# Designing a minibinder against an HTH arsR-type domain-containing protein

The binder covers a target surface built from helices, strands and loops. The helices present tryptophan, leucine and methionine among charged and polar side chains, while the strands and loops add tyrosine, valine and further hydrogen-bonding groups.

The target, an HTH arsR-type domain-containing protein: MNIMKKLKKTAKDLEGHMKGVANHRRIEIVFLIAGEDGLTLWQIAERLNCNMKTISEHIRRLVQAGLVNKKYRGQEVLHGLSPYGKIIYGFLKTFSYS

The starting design, a 92-residue minibinder: DIMLDRLDYVLALAEPWDPEAVDLVFQIMELGMQVADGQGDPAEHFDQMEPLLRELQRKVLGSGEATPELKQAVIEFAEAFEAARAESAANQ

Predicted complex (target, then binder):
Amino acid sequence: MNIMKKLKKTAKDLEGHMKGVANHRRIEIVFLIAGEDGLTLWQIAERLNCNMKTISEHIRRLVQAGLVNKKYRGQEVLHGLSPYGKIIYGFLKTFSYS
Amino acid sequence: DIMLDRLDYVLALAEPWDPEAVDLVFQIMELGMQVADGQGDPAEHFDQMEPLLRELQRKVLGSGEATPELKQAVIEFAEAFEAARAESAANQ
Repeated sequence: MNIMKKLKKTAKDLEGHMKGVANHRRIEIVFLIAGEDGLTLWQIAERLNCNMKTISEHIRRLVQAGLVNKKYRGQEVLHGLSPYGKIIYGFLKTFSYS
Repeated sequence: DIMLDRLDYVLALAEPWDPEAVDLVFQIMELGMQVADGQGDPAEHFDQMEPLLRELQRKVLGSGEATPELKQAVIEFAEAFEAARAESAANQ
């Protein structure tokens, strides 16, 4: 069966999204901001008890993979899942219970 | 926390520009989080942040290559820093 026939994204695009989340820290970040939208970088670091440099690098990779969006509210930098990030979260959540 | 939010914004604008500026921001953020968490003596943390802030100001405001947005963000962070420091001192 040709699964690409039903998808708007290529296998290459999907590779990029999957690689962007393929790290336990990045999965933790995805789950955190799925449950609590609009956290700043320092709040994410606080919630995960992880240093700022490490969290910042993981956020950068999630943004580059198209899974996390930054929203600027004045001088607040807020983080949330992109539409595709929400789809990936749903998949990971379902898989984690199986 | 207004001071940390301003610092997050400086970080976002500095990341494409200068890794030394980014490193200064991370050092200030770690100290600022200790103040926010109530860990240790806030006056001591502000004293440690001050030279880092001065170096950040020197690098960004003295640069012909830093964007106007980054320069303004550093100015506004410095204002939030002084306000937070004054409020912390008033509570002691």

All structures and outcomes here are computed, and none has been confirmed by experiment.

## Trial 1: D8A

Binder D8, in helix 1, hydrogen-bonds to target T40 and the L41 backbone and rests against W42. Benchmarked against the running best, here the starting design, the D8A variant ranks far lower for predicted binding. It cannot be placed reliably on the target, plausibly because alanine's side chain cannot hydrogen-bond.

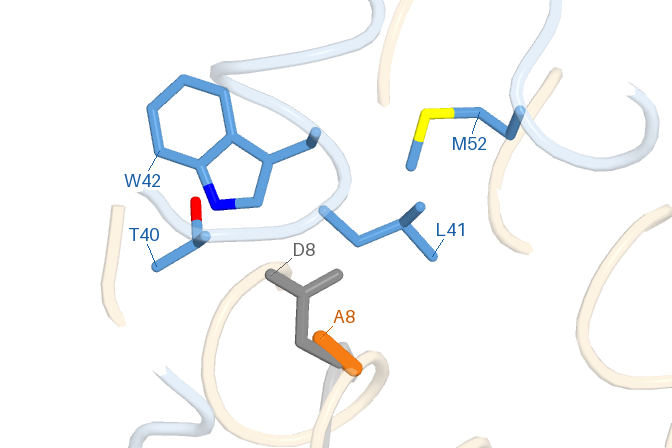
D8A, with the old side chain in gray, the new one in orange, and target T40, L41, W42 and M52 in blue. In every panel, a dashed line is a polar contact in that particular model; the text follows the consensus of the predictions, so the two can differ.

## Trial 2: R6T

Binder R6, in helix 1, lies against target Q75 and hydrogen-bonds to it. The R6T form is predicted to perform far worse than the running best. Its position on the target is uncertain, but threonine may be too short to reach Q75.

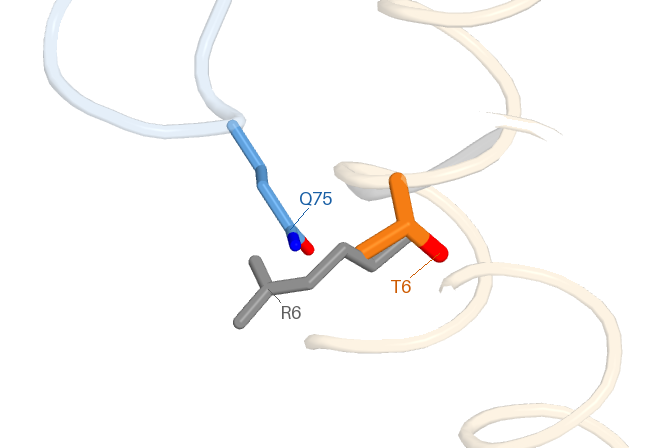
R6T with target Q75.

## Trial 3: E30R

Binder E30, in helix 2, touches target M52 and hydrogen-bonds to its backbone. The modelled interaction between the target and the E30R variant suffers. No dependable arrangement emerges, perhaps because arginine cannot replace glutamate as a hydrogen-bond acceptor.

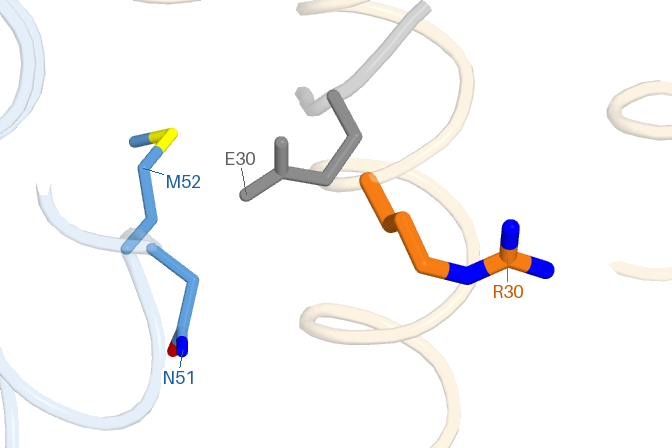
E30R with target N51 and M52.

## Trial 4: D8S

This replacement shortens the binder aspartate that meets target T40, L41 and W42. What D8S does to predicted binding is weaken it. Its contacts are unresolved, though a hydroxyl might preserve some polar bonding, which would fit a milder loss than with alanine.

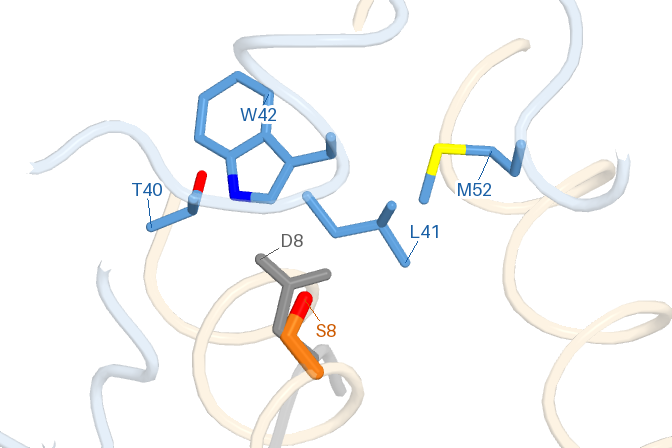
D8S with target T40, L41, W42 and M52.

## Trial 5: M29S

Binder M29, in helix 2, leans on target M52. M29S seems to enhance predicted affinity and is carried forward.

Serine still touches M52. Elsewhere, binder D8 gains contact with target L41 but loses its hydrogen bond to T40, and binder E30 loses its bond to the M52 backbone. A smaller side chain may let the surfaces settle together more comfortably.

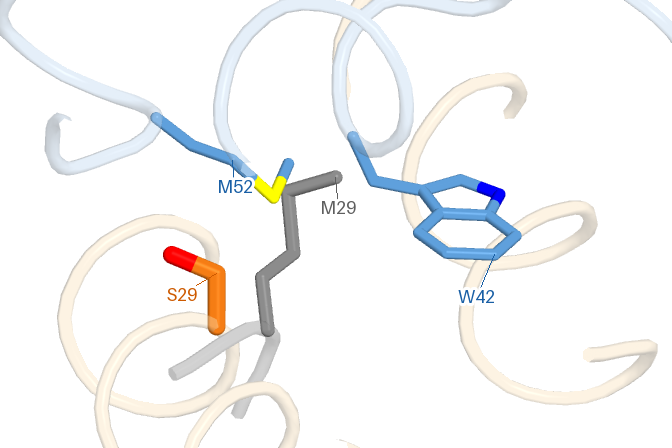
M29S with target W42 and M52.

## Trial 6: L4S

Binder L4, in helix 1, sits against target W42. The computed interaction made by the L4S variant loses strength against the running best.

Serine still meets W42, but binder D1 loses its contact with that residue and D5 its hydrogen bond. Binder D8 trades its bond to the target L41 backbone for one to T40. Leucine's nonpolar bulk probably holds this cluster in place.

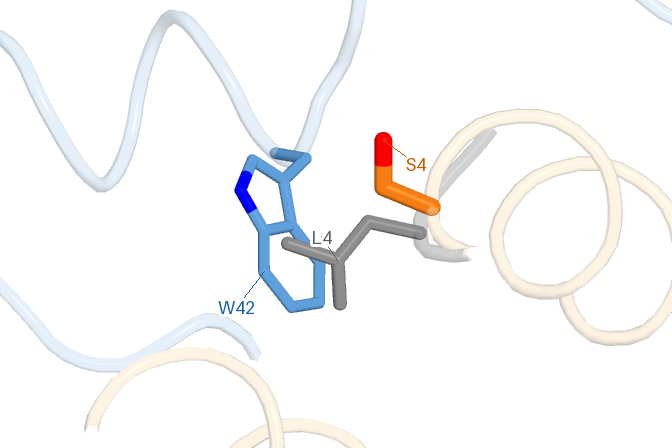
L4S with target W42.

## Trial 7: E30H

Binder E30 now only grazes target N51. Compared with the running best, the E30H variant ranks lower for predicted binding. Histidine finds no lasting partner, and the contacts do not explain the loss.

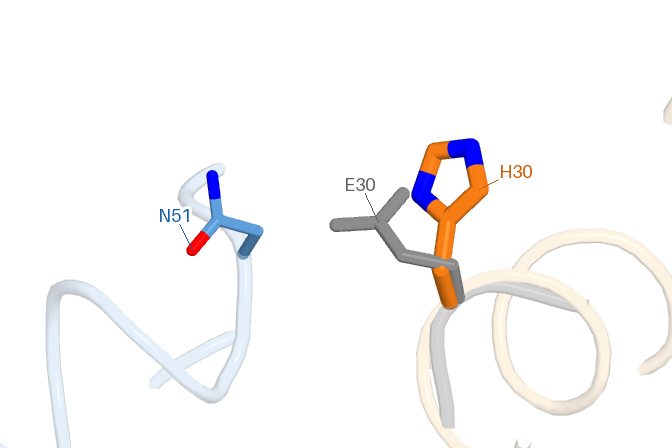
E30H with target N51.

## Trial 8: R6K

Lysine keeps the charge of binder R6, which hydrogen-bonds to target Q75 and lies along it. Against the target, the R6K form is expected to perform worse than the running best. The hydrogen bond survives but the packing does not, suggesting that arginine's broad end contributes here.

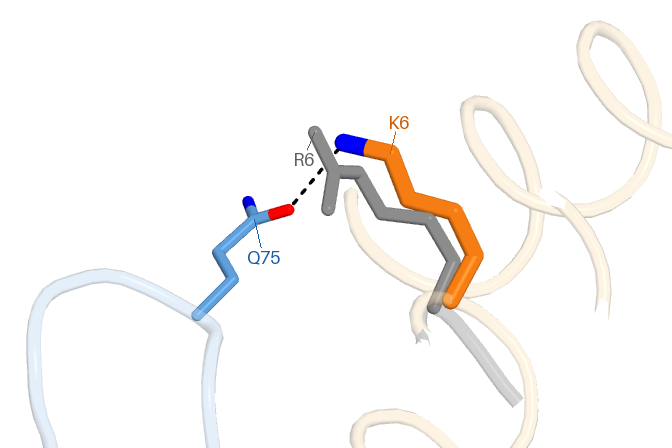
R6K with target Q75.

## Trial 9: A36R

Binder A36, in helix 2, has no consistent contact with the target. The modelled interaction benefits from A36R, which joins M29S in the running best.

Arginine reaches target W42 and E46, lying against both and forming a salt bridge with E46. Its length and positive charge probably suit a patch where an aromatic ring sits beside an acid.

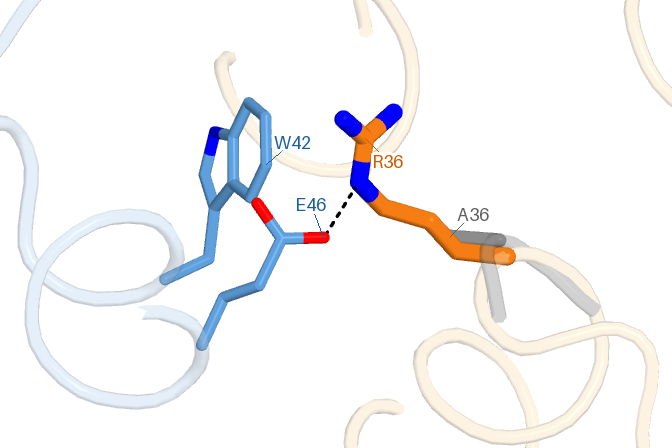
A36R with target W42 and E46.

## Trial 10: D8M

Binder D8 now nestles against target L41 and W42 and hydrogen-bonds to their backbone. What D8M does to predicted binding is weaken it greatly.

Methionine touches target L41, W42 and M52 without hydrogen bonds, and binder M33 loses contact with M52. Nonpolar packing appears a poor substitute for satisfying the target's backbone.

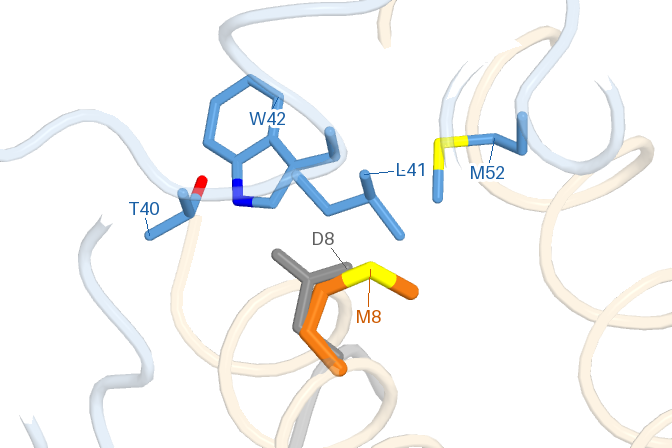
D8M with target T40, L41, W42 and M52.

## Trial 11: D37R

Binder D37, in helix 2, holds its negative charge near that of target E46. D37R seems to enhance computed affinity, so the running best becomes M29S/A36R/D37R.

Arginine hydrogen-bonds to the backbone of target A45 and C50. The gain may come from those bonds, from relieving charge repulsion, or both.

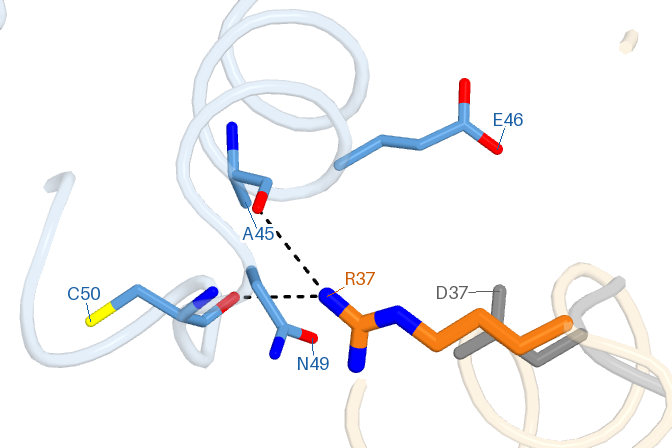
D37R with target A45, E46, N49 and C50.

## Trial 12: A12I

Binder A12, in helix 1, tucks against target Y72. The predicted interaction made by the A12I variant loses strength against the running best.

Isoleucine meets target V77 instead. Binder Y9 loses contact with target Y72, and binder E15 loses its salt bridge to target K70. The branched side chain may wedge the helix away from the target's strands.

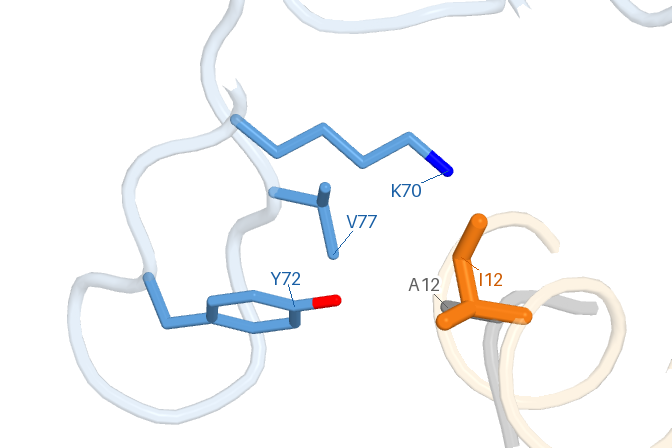
A12I with target K70, Y72 and V77.

## Trial 13: D8E

This replacement lengthens the binder acid that bonds to the backbone of target L41 and W42. Benchmarked against the running best, the D8E variant ranks about equally for predicted binding, and D8 stays.

Glutamate keeps the L41 backbone bond and touches target T40, L41 and V77. The site apparently tolerates extra length when the carboxylate remains.

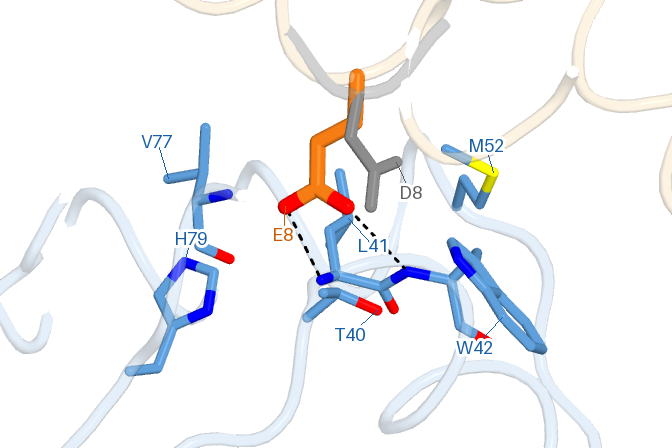
D8E with target T40, L41, W42 and V77.

## Trial 14: R6K

In the present running best, binder R6 hydrogen-bonds to target Q75 without packing against it. The R6K form is predicted to perform on a par with that design and is not kept.

Lysine retains the bond, and binder D8 gains one to target T40. Unlike in trial 8, there is no arginine packing to lose, which may explain why the same replacement fares differently.

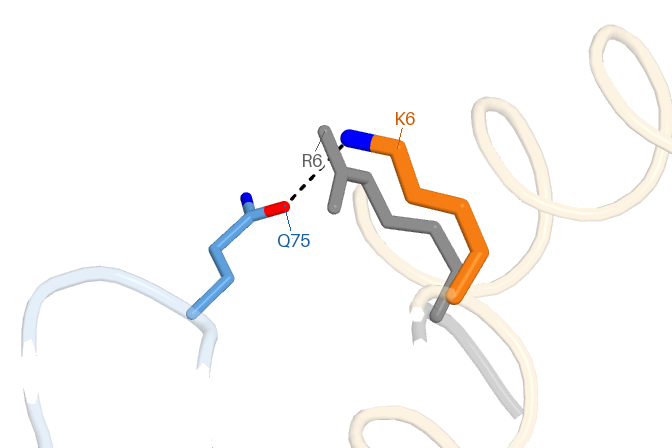
R6K with target Q75.

## Trial 15: R37K

Binder R37 hydrogen-bonds to the backbone of target A45 and C50. The modelled interaction is essentially unaffected by R37K, and arginine stays.

Lysine bonds to target N49 instead, while binder D8 gains a bond to target T40. Having a positive rather than negative charge here may matter more than the exact partner.

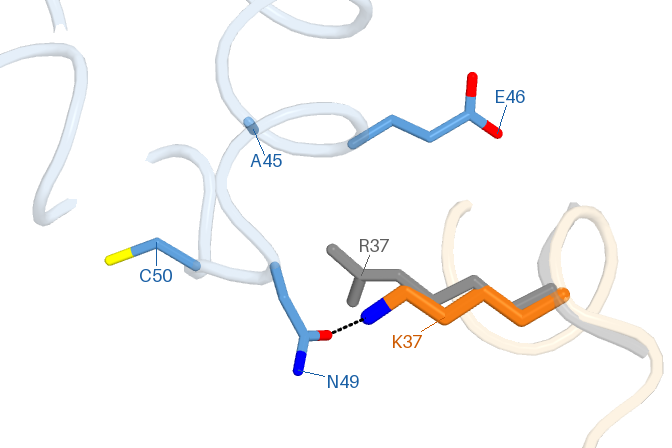
R37K with target A45, E46, N49 and C50.

## Trial 16: E76K

The binder's E76, in helix 4, hydrogen-bonds to target Q75. What E76K does to predicted binding is leave it much as it is, and glutamate stays. Lysine only brushes Q75, so the original bond probably contributes little.

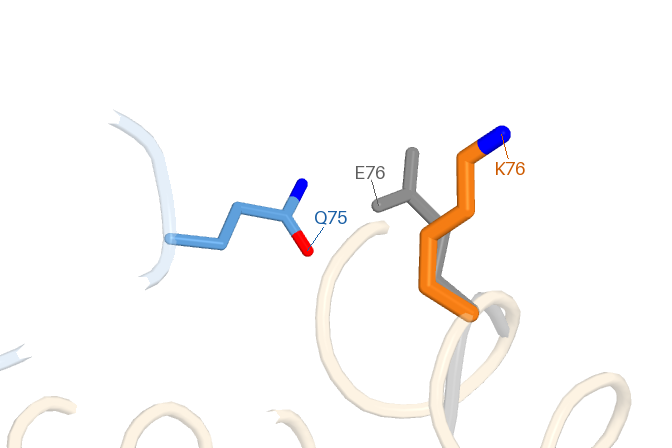
Binder E76K with target Q75.

## Trial 17: F26Y

Binder F26, in helix 2, covers target M52, K53 and S56. F26Y seems to leave predicted affinity intact and is not adopted. Tyrosine still touches K53 and S56 and adds a hydrogen bond to S56, but loses M52, so the changes may cancel.

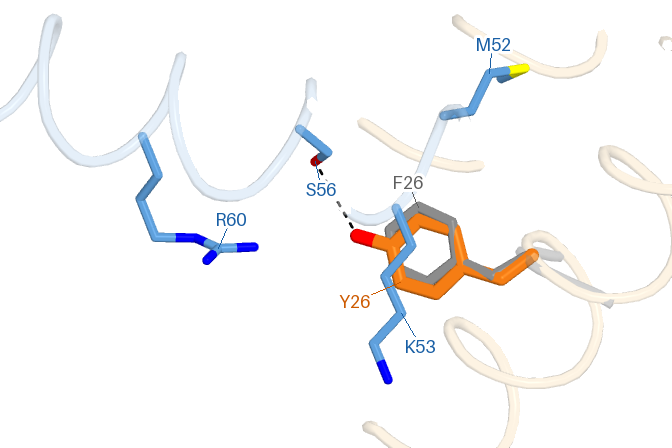
F26Y with target M52, K53, S56 and R60.

## Trial 18: D8Q

A neutral amide replaces the binder carboxylate that bonds to the backbone of target L41 and W42. The computed interaction made by the D8Q variant loses strength against the running best.

Glutamine touches target T40, L41 and V77 and bonds to the backbone of L41 and V77. However, binder E15 loses its hydrogen bond to target S56 and its salt bridge to K70. Since the similarly sized glutamate is tolerated, negative charge likely matters here.

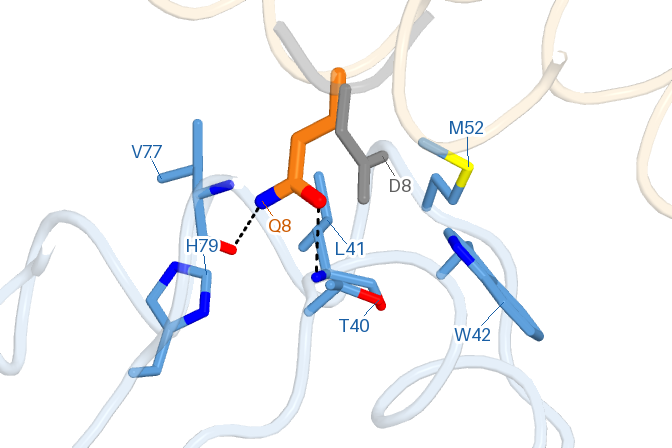
D8Q with target T40, L41, W42 and V77.

## The M29S/A36R/D37R design

The overall best carries M29S/A36R/D37R. It ranks far above the starting design for predicted binding, and its interface is modelled with confidence.

Its sequence: DIMLDRLDYVLALAEPWDPEAVDLVFQISELGMQVRRGQGDPAEHFDQMEPLLRELQRKVLGSGEATPELKQAVIEFAEAFEAARAESAANQ

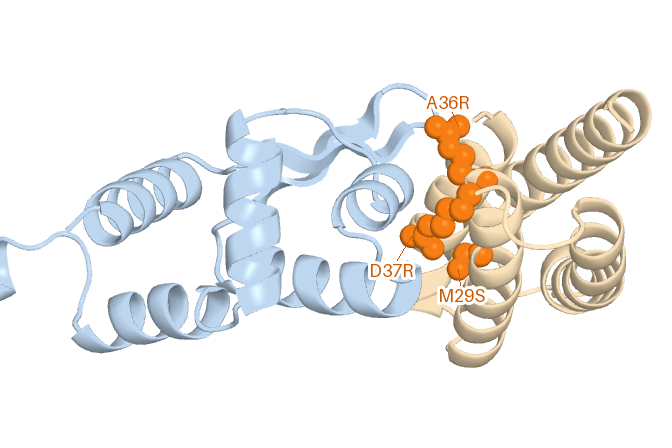
The whole final complex, with the target in pale blue, the binder in pale orange, and the side chains changed by M29S/A36R/D37R as orange spheres.

## What this target wants from a binder

On binder helix 1, the predictions favor an acid at position 8 facing the backbone around target L41, leucine at 4 against target W42, and a small residue at 12 beside target Y72. Position 6 suits a long, positive hydrogen-bond donor for target Q75, most dependably arginine. Binder Y9 and E15 also reach the target's strands, though neither is varied.

On helix 2, they favor an aromatic ring at 26, serine over methionine at 29 and glutamate at 30, with the untested M33 against target A45, E46 and M52. Near target E46 they favor positive charge, with arginine at 36 and arginine or lysine at 37.

They argue against neutralizing binder position 8, putting short polar residues at 4 or 6, adding branched bulk at 12, placing arginine or histidine at 30, and leaving an acid at 37.